How can a small protein hold a site that mixes greasy side chains, charged groups and backbone in need of hydrogen-bond partners? That is the problem posed here to a 64-residue minibinder by a glutathione S-transferase from Pentapetalae.

Target sequence: MEELKLFGAWPSPYSYRVIWALKLKGIPYEYIEEDILLNKSSLLLQYNPVHKKIPVLVHGGKPICESMGAAMWKMFRNTGEECEKAVKECLEMLRNLEDHALGKNKFFCGETIGIVDTAFGGIAHWLGVIEDIVGVKLLEADSFPRLHAWTKIFKEEPTIRENLPDHEKMLECFKRGRKMFLPSP

Starting binder: MSKKVDAEKVLDLLKEIAETQGVEKMQVRRLPDNPNVLEVRLTWEMDPVVLFIQQDEPFDIKLN

Structure prediction before any mutation:
């Protein structure tokens, strides 16, 4: 019996942030695939205040890992001008990560992988899926050589490599999901 | 094999995630029917991740 249970969704980059963090710290857990949206937060009658610190970089008043995620999903959920605006936002944040956050480091945490790196896992693995579906190219080696190299070494880390959702399954899932957000062309 | 976890170590890691990775809401409660279990919800924009931490003794609900 595992004393720690993690309920998540296999295509969610947020589930994987926690999975990677637990594994990097060597904490044993049992993973349970469940649709958490059906088991709503209405069961939580007591709240603990969120204790936030600004991460290494801030963009638009938010930690850049969240602003990047929001722009990626806006690009995915929209077409036309809204999608183009989201693309520009993504490019601005990729530039900031390339120039200011990663810099000369192998990982965002320095010479070895750490918790901050897991926050950007969506760039390493999910961004490419969204690019393919939307029909854009953002994270190219010529434009973002350091960040592009980081995505390769991040995914080569055993903890990450062994715990990545299948790319082709994600494409199928997200294409189907996108139709739900784009009911009219 | 049964594997025990250090609940404080887990909570510290989850707090670090909440403080450094832009979690919008971290909710912690002791289960009403099982005081030996904490439920922790980490909510980003749309996708919550939920954990249940069990120990041999009831949790003290001083979690703020």
């Amino acid at each position: 019996m595992e004393e720690l249970k993690l309920f998540g969704a296999w295509p969610s980059p947020y589930s994987y942030r926690v999975i990677w963090a637990l594994k990097l710290k060597g904490i044993p857990y049992e993973y349970i695939e469940e649709d958490i949206l059906l088991n709503k937060s209405s069961l939580l009658l007591q709240y603990n205040p969120v204790h936030k610190k600004i991460p290494v970089l801030v963009h638009g008043g938010k930690p850049i890992c969240e602003s990047m995620g929001a722009a990626m999903w806006k690009m995915f959920r929209n077409t036309g001008e809204e999608c183009e605006k989201a693309v520009k936002e993504c490019l601005e944040m990729l530039r900031n990560l390339e120039d200011h956050a990663l810099g000369k480091n192998k990982f965002f945490c320095g010479e070895t992988i750490g918790i901050v790196d897991t926050a950007f896992g969506g760039i390493a693995h999910w961004l490419g899926v969204i690019e393919d579906i939307v029909g854009v190219k953002l994270l190219e080696a010529d434009s973002f050589p350091r960040l592009h190299a980081w995505t390769k070494i991040f995914k080569e880390e055993p903890t990450i490599r062994e715990n990545l959702p299948d790319h082709e399954k994600m494409l199928e899932c997200f294409k189907r999901g996108r139709k739900m957000f784009l009911p009219s062309p | 094999m049964s594997k025990k976890v250090d609940a404080e170590k887990v909570l510290d890691l989850l707090k670090e995630i909440a403080e450094t990775q832009g979690v919008e809401k971290m909710q912690v409660r002791r289960l009403p029917d099982n005081p030996n279990v904490l439920e922790v919800r980490l909510t980003w924009e749309m996708d919550p991740v939920v954990l249940f931490i069990q120990q041999d003794e009831p949790f003290d609900i001083k979690l703020n």

At the start, the binder's helix rests against target Ala21, Leu22 and Ile27, while its third strand pairs with target Glu3, Lys5 and Phe7. Each step applies script-chosen mutations to the running best. All structures and outcomes are a computer model's reading of the interface, and none has been measured in a laboratory.

## Step 1: Leu14Ile

What happens when Leu14Ile moves a side-chain branch in the binder's helix?

Prediction: This is expected to hurt binding severely. Leucine only grazes target Val18, yet with isoleucine the binder cannot be placed reliably. So faint a contact does not explain the result; branching nearer the backbone may disturb the binder's own fold.

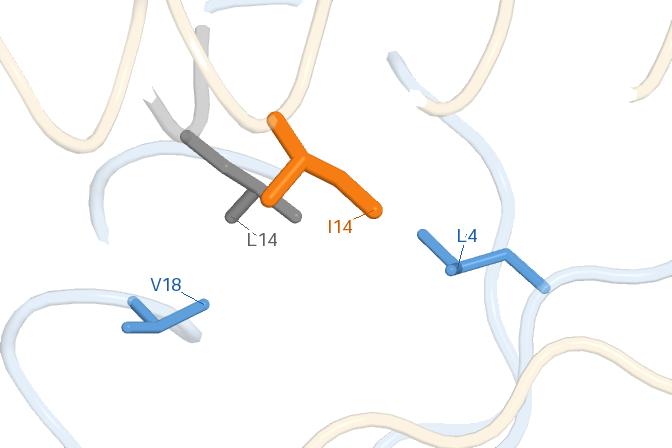
Leu14Ile, with the old side chain in gray, the new one in orange, and target Leu4 and Val18 in blue. Here and below, any dashes link polar atoms that lie close in one sampled model; only those that persist from model to model count as bonds in the text.

## Step 2: Val5Arg

Does Val5Arg, which adds charge to a binder loop, make a difference?

Prediction: Binding is expected to stay about the same. Valine lies against target Glu3, Leu4 and Pro28, whereas arginine finds no lasting partner, suggesting that this packing is dispensable. The starting design remains the running best.

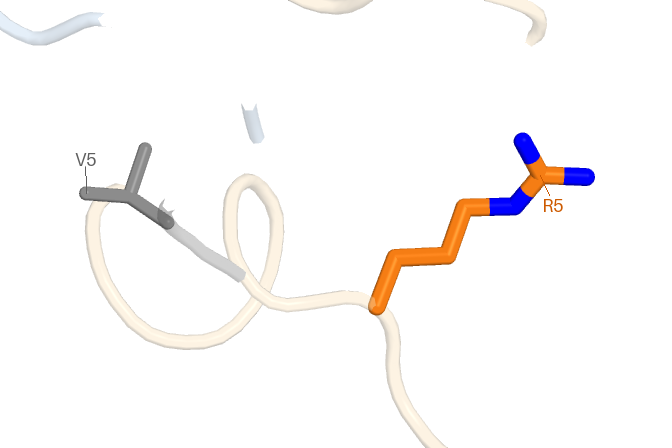
Val5Arg, with the old binder overlaid on the new pose and no target residue near enough to draw.

## Step 3: Met26Val

How does the binder's first strand take to Met26Val?

Prediction: The mutation is predicted to improve binding. Methionine has no settled contact, but valine forms a backbone hydrogen bond with target Tyr47 and nestles against Tyr47 and Pro49. Valine's preference for extended strands may encourage this pairing. Met26Val is carried forward.

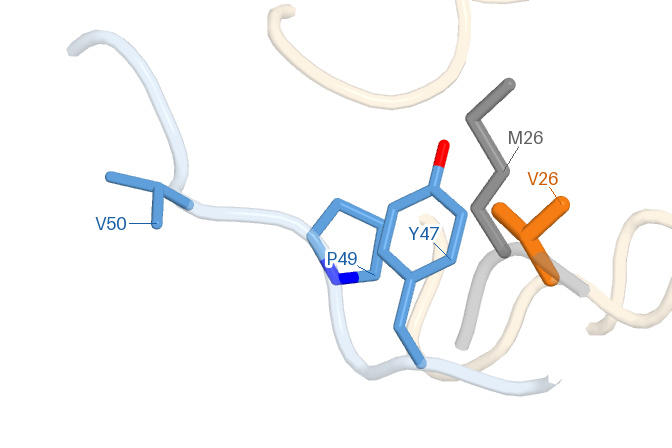
Met26Val beside target Tyr47, Pro49 and Val50.

## Step 4: Trp44Phe

What does Trp44Phe do by shrinking an aromatic ring in a binder loop?

Prediction: Little change in binding is expected. Both rings meet target Tyr14, Arg17 and Val18, so the smaller one apparently covers this patch adequately. The running best keeps tryptophan.

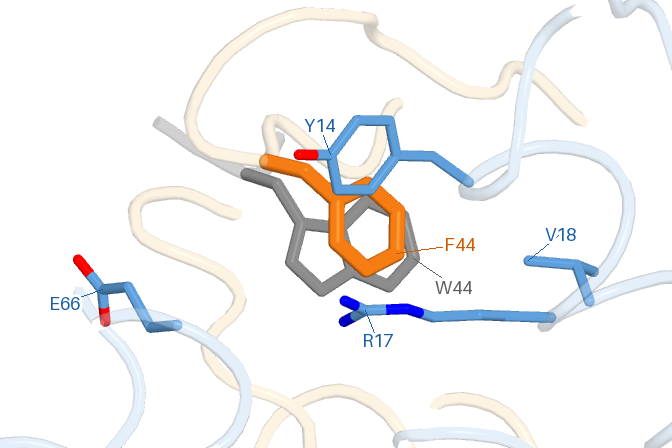
Trp44Phe with target Tyr14, Arg17, Val18 and Glu66.

## Step 5: Lys25Tyr

How does Lys25Tyr fare in the first strand?

Prediction: It leaves predicted binding essentially unchanged and is not kept. Lysine touches target Gln46; in a shifted pose, tyrosine touches target Val56 instead. The helix loses contacts with target Pro49 and Lys52, so this looks like an even trade.

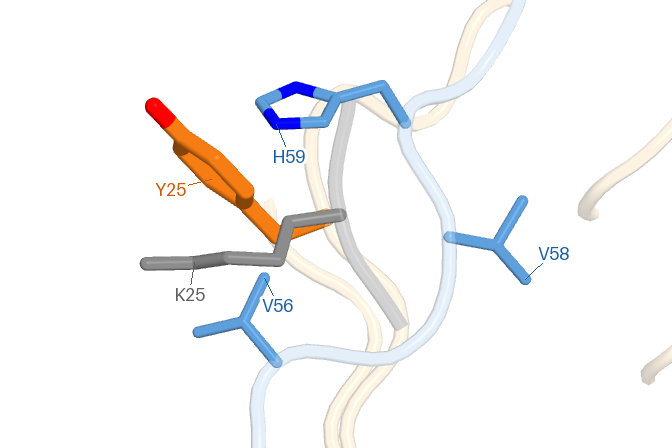
Lys25Tyr near target Val56, Val58 and His59, with the old binder overlaid on the new pose.

## Step 6: Glu19Lys

What follows when Glu19Lys reverses a charge on the helix?

Prediction: The reversal is predicted to impair binding. Glutamate holds target Lys52 through a salt bridge, packing and a backbone hydrogen bond. Lysine keeps none of these, and the binder moves, plausibly because two positive side chains repel. Glutamate stays.

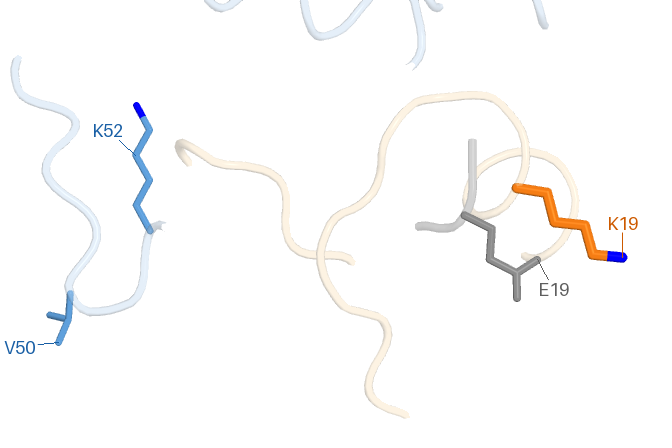
Glu19Lys with target Val50 and Lys52.

## Step 7: Leu13Ile + Ile61Glu

What is the effect of Leu13Ile + Ile61Glu, in the helix and the tail?

Prediction: Together they are expected to hurt binding, and both are dropped. Binder Leu13 reaches target Ala21, Leu22, Lys25, Ile27 and Ile115; isoleucine retains only Lys25 and Ile27. Binder residue 61 lets go of target Leu44, and the pose changes. Lost hydrophobic packing at either position could be responsible.

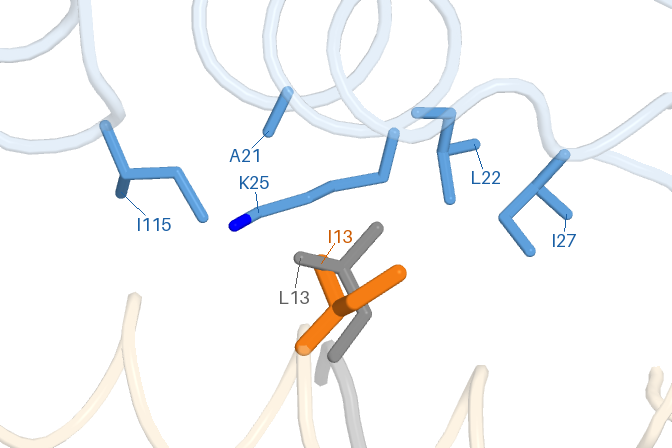
Leu13Ile among target Ala21, Leu22, Lys25, Ile27 and Ile115.

## Step 8: Val50Trp

How does the third strand respond to Val50Trp?

Prediction: Tryptophan is predicted to impair binding. It preserves the backbone bond to target Phe7 and adds packing there, but elsewhere hydrogen bonds to target Leu44, Asn48 and His51 disappear. The bulky ring may fit locally at the expense of the wider interface. Valine is retained.

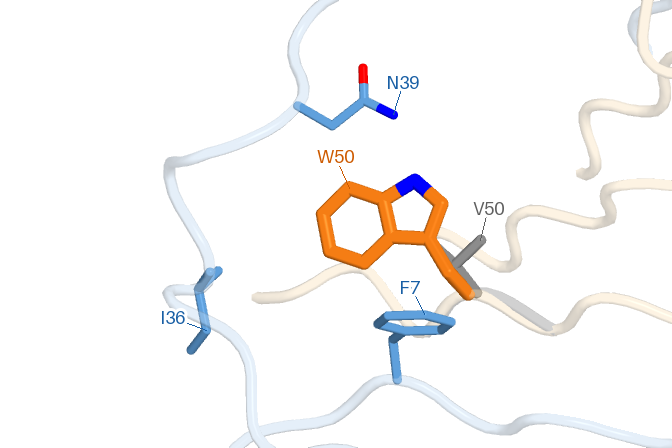
Val50Trp near target Phe7, Ile36 and Asn39.

## Step 9: Phe52His

What about Phe52His, a more polar ring on the same strand?

Prediction: This one is expected to help binding and joins the running best. Histidine keeps the backbone bond to target Lys5 and the contact with Phe7, while giving up Ile36. Elsewhere, binder Arg29 and Glu39 reach target Leu38, and Arg29 hydrogen-bonds to target Ser42. The benefit may be indirect, since histidine itself gains no contact.

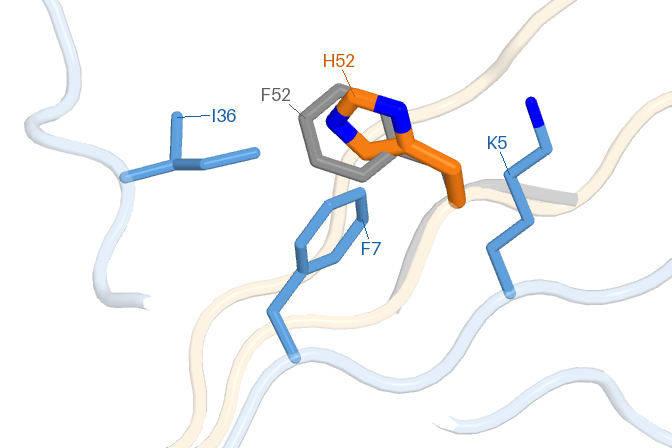
Phe52His with target Lys5, Phe7 and Ile36.

## Step 10: Glu16Phe

Does it matter if Glu16Phe makes the helix greasier?

Prediction: No real change in binding is expected. Either side chain leans on target Ile115, and the ring finds no additional partner, which may be why it offers no advantage. The mutation is set aside.

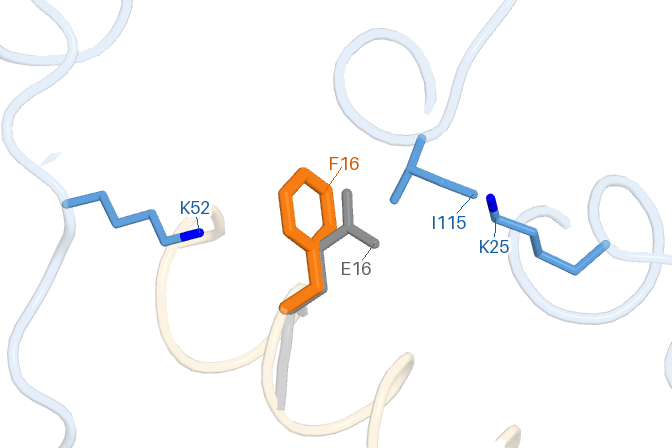
Glu16Phe near target Lys25, Lys52 and Ile115.

## Step 11: Gln27Met + Asp56His

What comes of Gln27Met + Asp56His, in the first strand and a loop?

Prediction: The pair is predicted to impair binding and is discarded. Methionine loses glutamine's hydrogen bond to target Gln46 and only brushes the surface. Histidine still bonds to the backbone of target Met1 and removes a negative charge near target Glu2. The strand's losses may outweigh that relief, though neither mutation is tested alone.

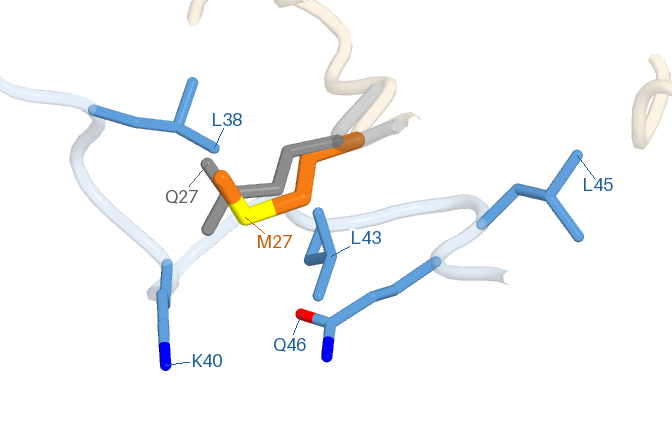
Gln27Met with target Leu38, Lys40, Leu43, Leu45 and Gln46.

## Step 12: Val50Met

How does Val50Met, a long, flexible side chain, sit on the third strand?

Prediction: Expected binding is about level. Methionine maintains the contacts with target Phe7 and reaches Ile36, while other binder residues release target Leu38. Flexibility may make it easier to accommodate than tryptophan, but the running best keeps valine.

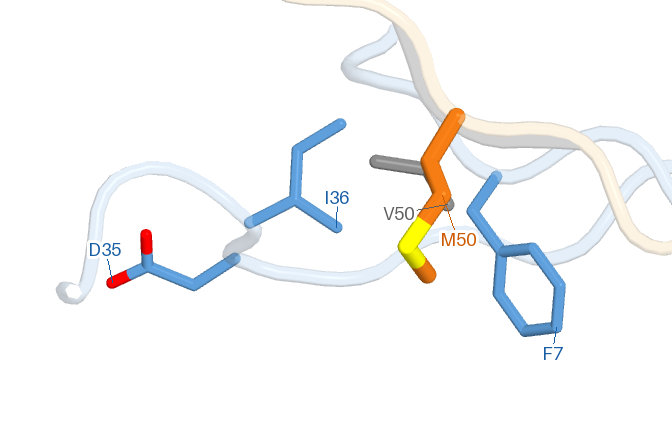
Val50Met beside target Phe7, Asp35 and Ile36.

## Step 13: Arg29Ile + Ile53Tyr

What does Arg29Ile + Ile53Tyr do across the first and third strands?

Prediction: The combination is expected to hurt binding. Isoleucine adds contact with target Leu43 and tyrosine with target Glu2, but arginine's hydrogen bond to target Ser42 goes, as does binder Asp47's to target Ser12. Extra packing perhaps fails to repay the polar losses. Neither mutation is kept or can be blamed individually.

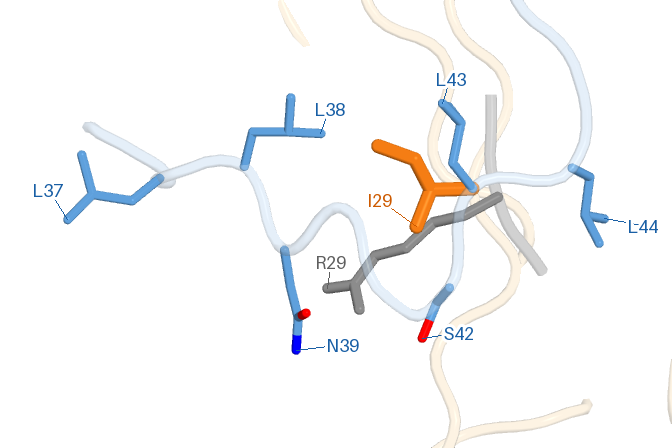
Arg29Ile near target Leu38, Ser42, Leu43 and Leu44.

## Step 14: Ala18Gly + Leu42Phe

What if Ala18Gly + Leu42Phe trims a helix residue and enlarges one in the second strand?

Prediction: This is predicted to impair binding greatly. Glycine loses alanine's contact with target Pro49, phenylalanine presses on target Val18, and the binder shifts, its Lys9 and Val10 shedding contacts. A loosened helix, a crowded core or both could be the cause. The running best stands.

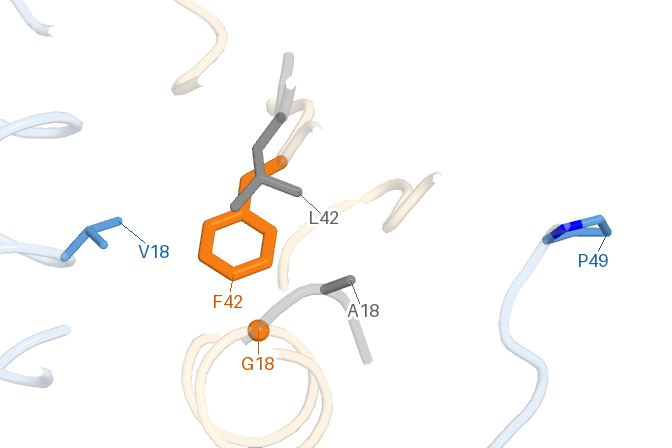
Ala18Gly + Leu42Phe with target Val18 and Pro49.

## Step 15: Gly22Leu + Arg29Trp

How does Gly22Leu + Arg29Trp play out in the loop after the helix and the first strand?

Prediction: These mutations are expected to hurt binding and are left behind. Leucine meets target Leu57, Pro63 and Glu66, while tryptophan exchanges target Leu38 and Ser42 for Tyr47. In the altered pose, binder Glu19 loses target Lys52. Either new side chain might be displacing the binder.

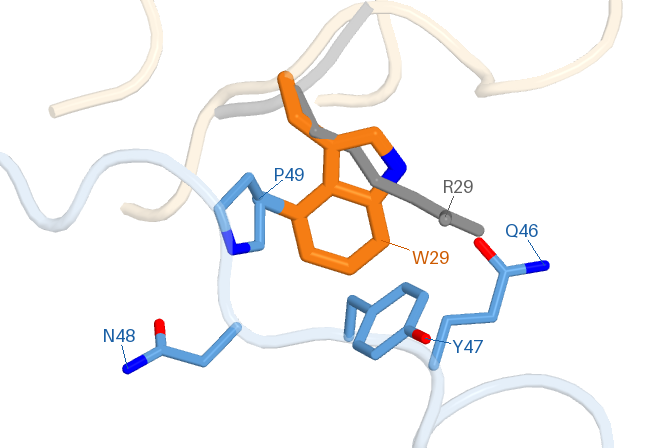
Arg29Trp near target Gln46, Tyr47, Asn48 and Pro49, with the old binder overlaid on the new pose.

## Step 16: Val26Met + Gln54Glu

What happens when Val26Met + Gln54Glu restores methionine and adds an acid to the third strand?

Prediction: The pair is predicted to impair binding and is not adopted. Methionine holds target Tyr47 but loses Pro49, in keeping with the preference for valine in step 3. Glutamate retains the backbone bond to target Glu3 but brings like charges together and loses the bond to target Met1. Both may contribute.

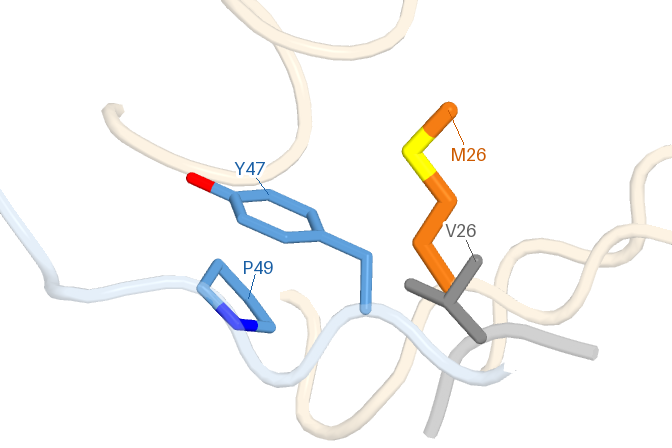
Val26Met beside target Tyr47 and Pro49.

## Step 17: Gln21His

Does Gln21His alter things in the loop after the helix?

Prediction: Binding is expected to remain much as it is. Histidine preserves the hydrogen bonds to target Arg17, Ile115 and Thr118 and adds packing against them. Binder Glu19 loses its salt bridge to target Lys52, possibly offsetting that gain. The running best keeps glutamine.

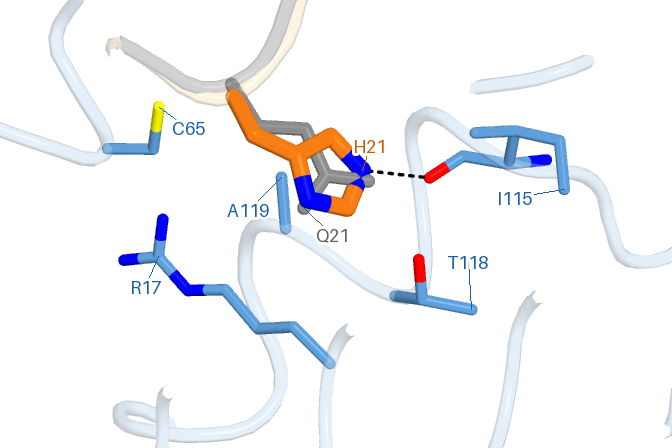
Gln21His among target Arg17, Cys65, Ile115, Thr118 and Ala119.

## Step 18: Gln21His + Trp44Phe

What do the loop mutations Gln21His + Trp44Phe do together?

Prediction: They are predicted to improve binding, and both are carried forward. Histidine repeats its step 17 contacts, while phenylalanine touches target Val18 as well as Tyr14, tryptophan's only partner at this stage. Neighboring binder Glu45 gains a hydrogen bond to target Tyr14 and a salt bridge with target Arg17. Each mutation alone is neutral, which suggests cooperation, although the lone Trp44Phe test uses an earlier design.

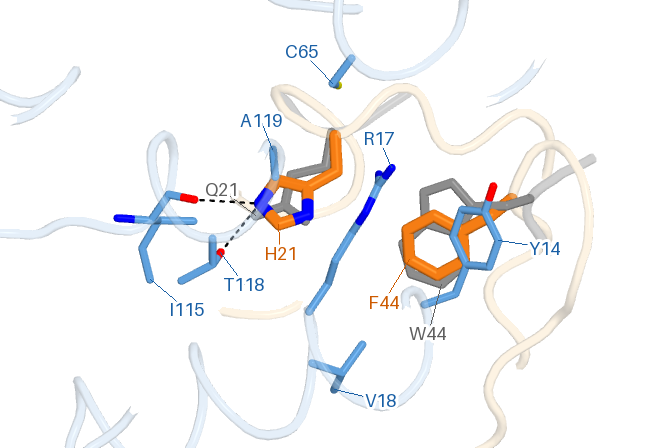
Gln21His + Trp44Phe with target Tyr14, Arg17, Val18, Ile115 and Thr118.

## What the target wants

The overall best design carries Gln21His + Met26Val + Trp44Phe + Phe52His. It is predicted to bind far better than the start, with a confidently modelled interface.

Final binder: MSKKVDAEKVLDLLKEIAETHGVEKVQVRRLPDNPNVLEVRLTFEMDPVVLHIQQDEPFDIKLN

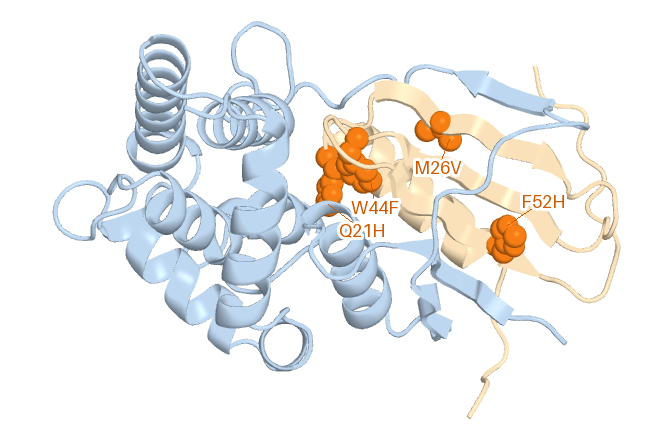
The final complex, with the target pale blue, the binder pale orange and side chains that differ from the start as orange spheres.

The predictions favor backbone pairing along two stretches: binder residues 50, 52 and 54 with target Phe7, Lys5 and Glu3, and binder residues 26 and 28 with target Tyr47, Leu45 and Leu44. On these binder strands they prefer valine at 26, histidine at 52, and valine or methionine over tryptophan at 50.

On the binder's helix, they favor leucine at 14 and glutamate over lysine at 19, facing target Lys52, although the salt bridge itself appears dispensable. In the loops, they favor binder His21 hydrogen-bonding near target Thr118, combined with binder Phe44 against target Tyr14 and Val18.

Paired mutations give less certain guidance. They suggest keeping binder Leu13 in its hydrophobic patch, Ala18 against target Pro49, and polar side chains at binder positions 27 and 29. They also suggest avoiding added bulk at binder positions 22 and 42, and acids at 54 and 61, which face target Glu3 and the nonpolar Leu44.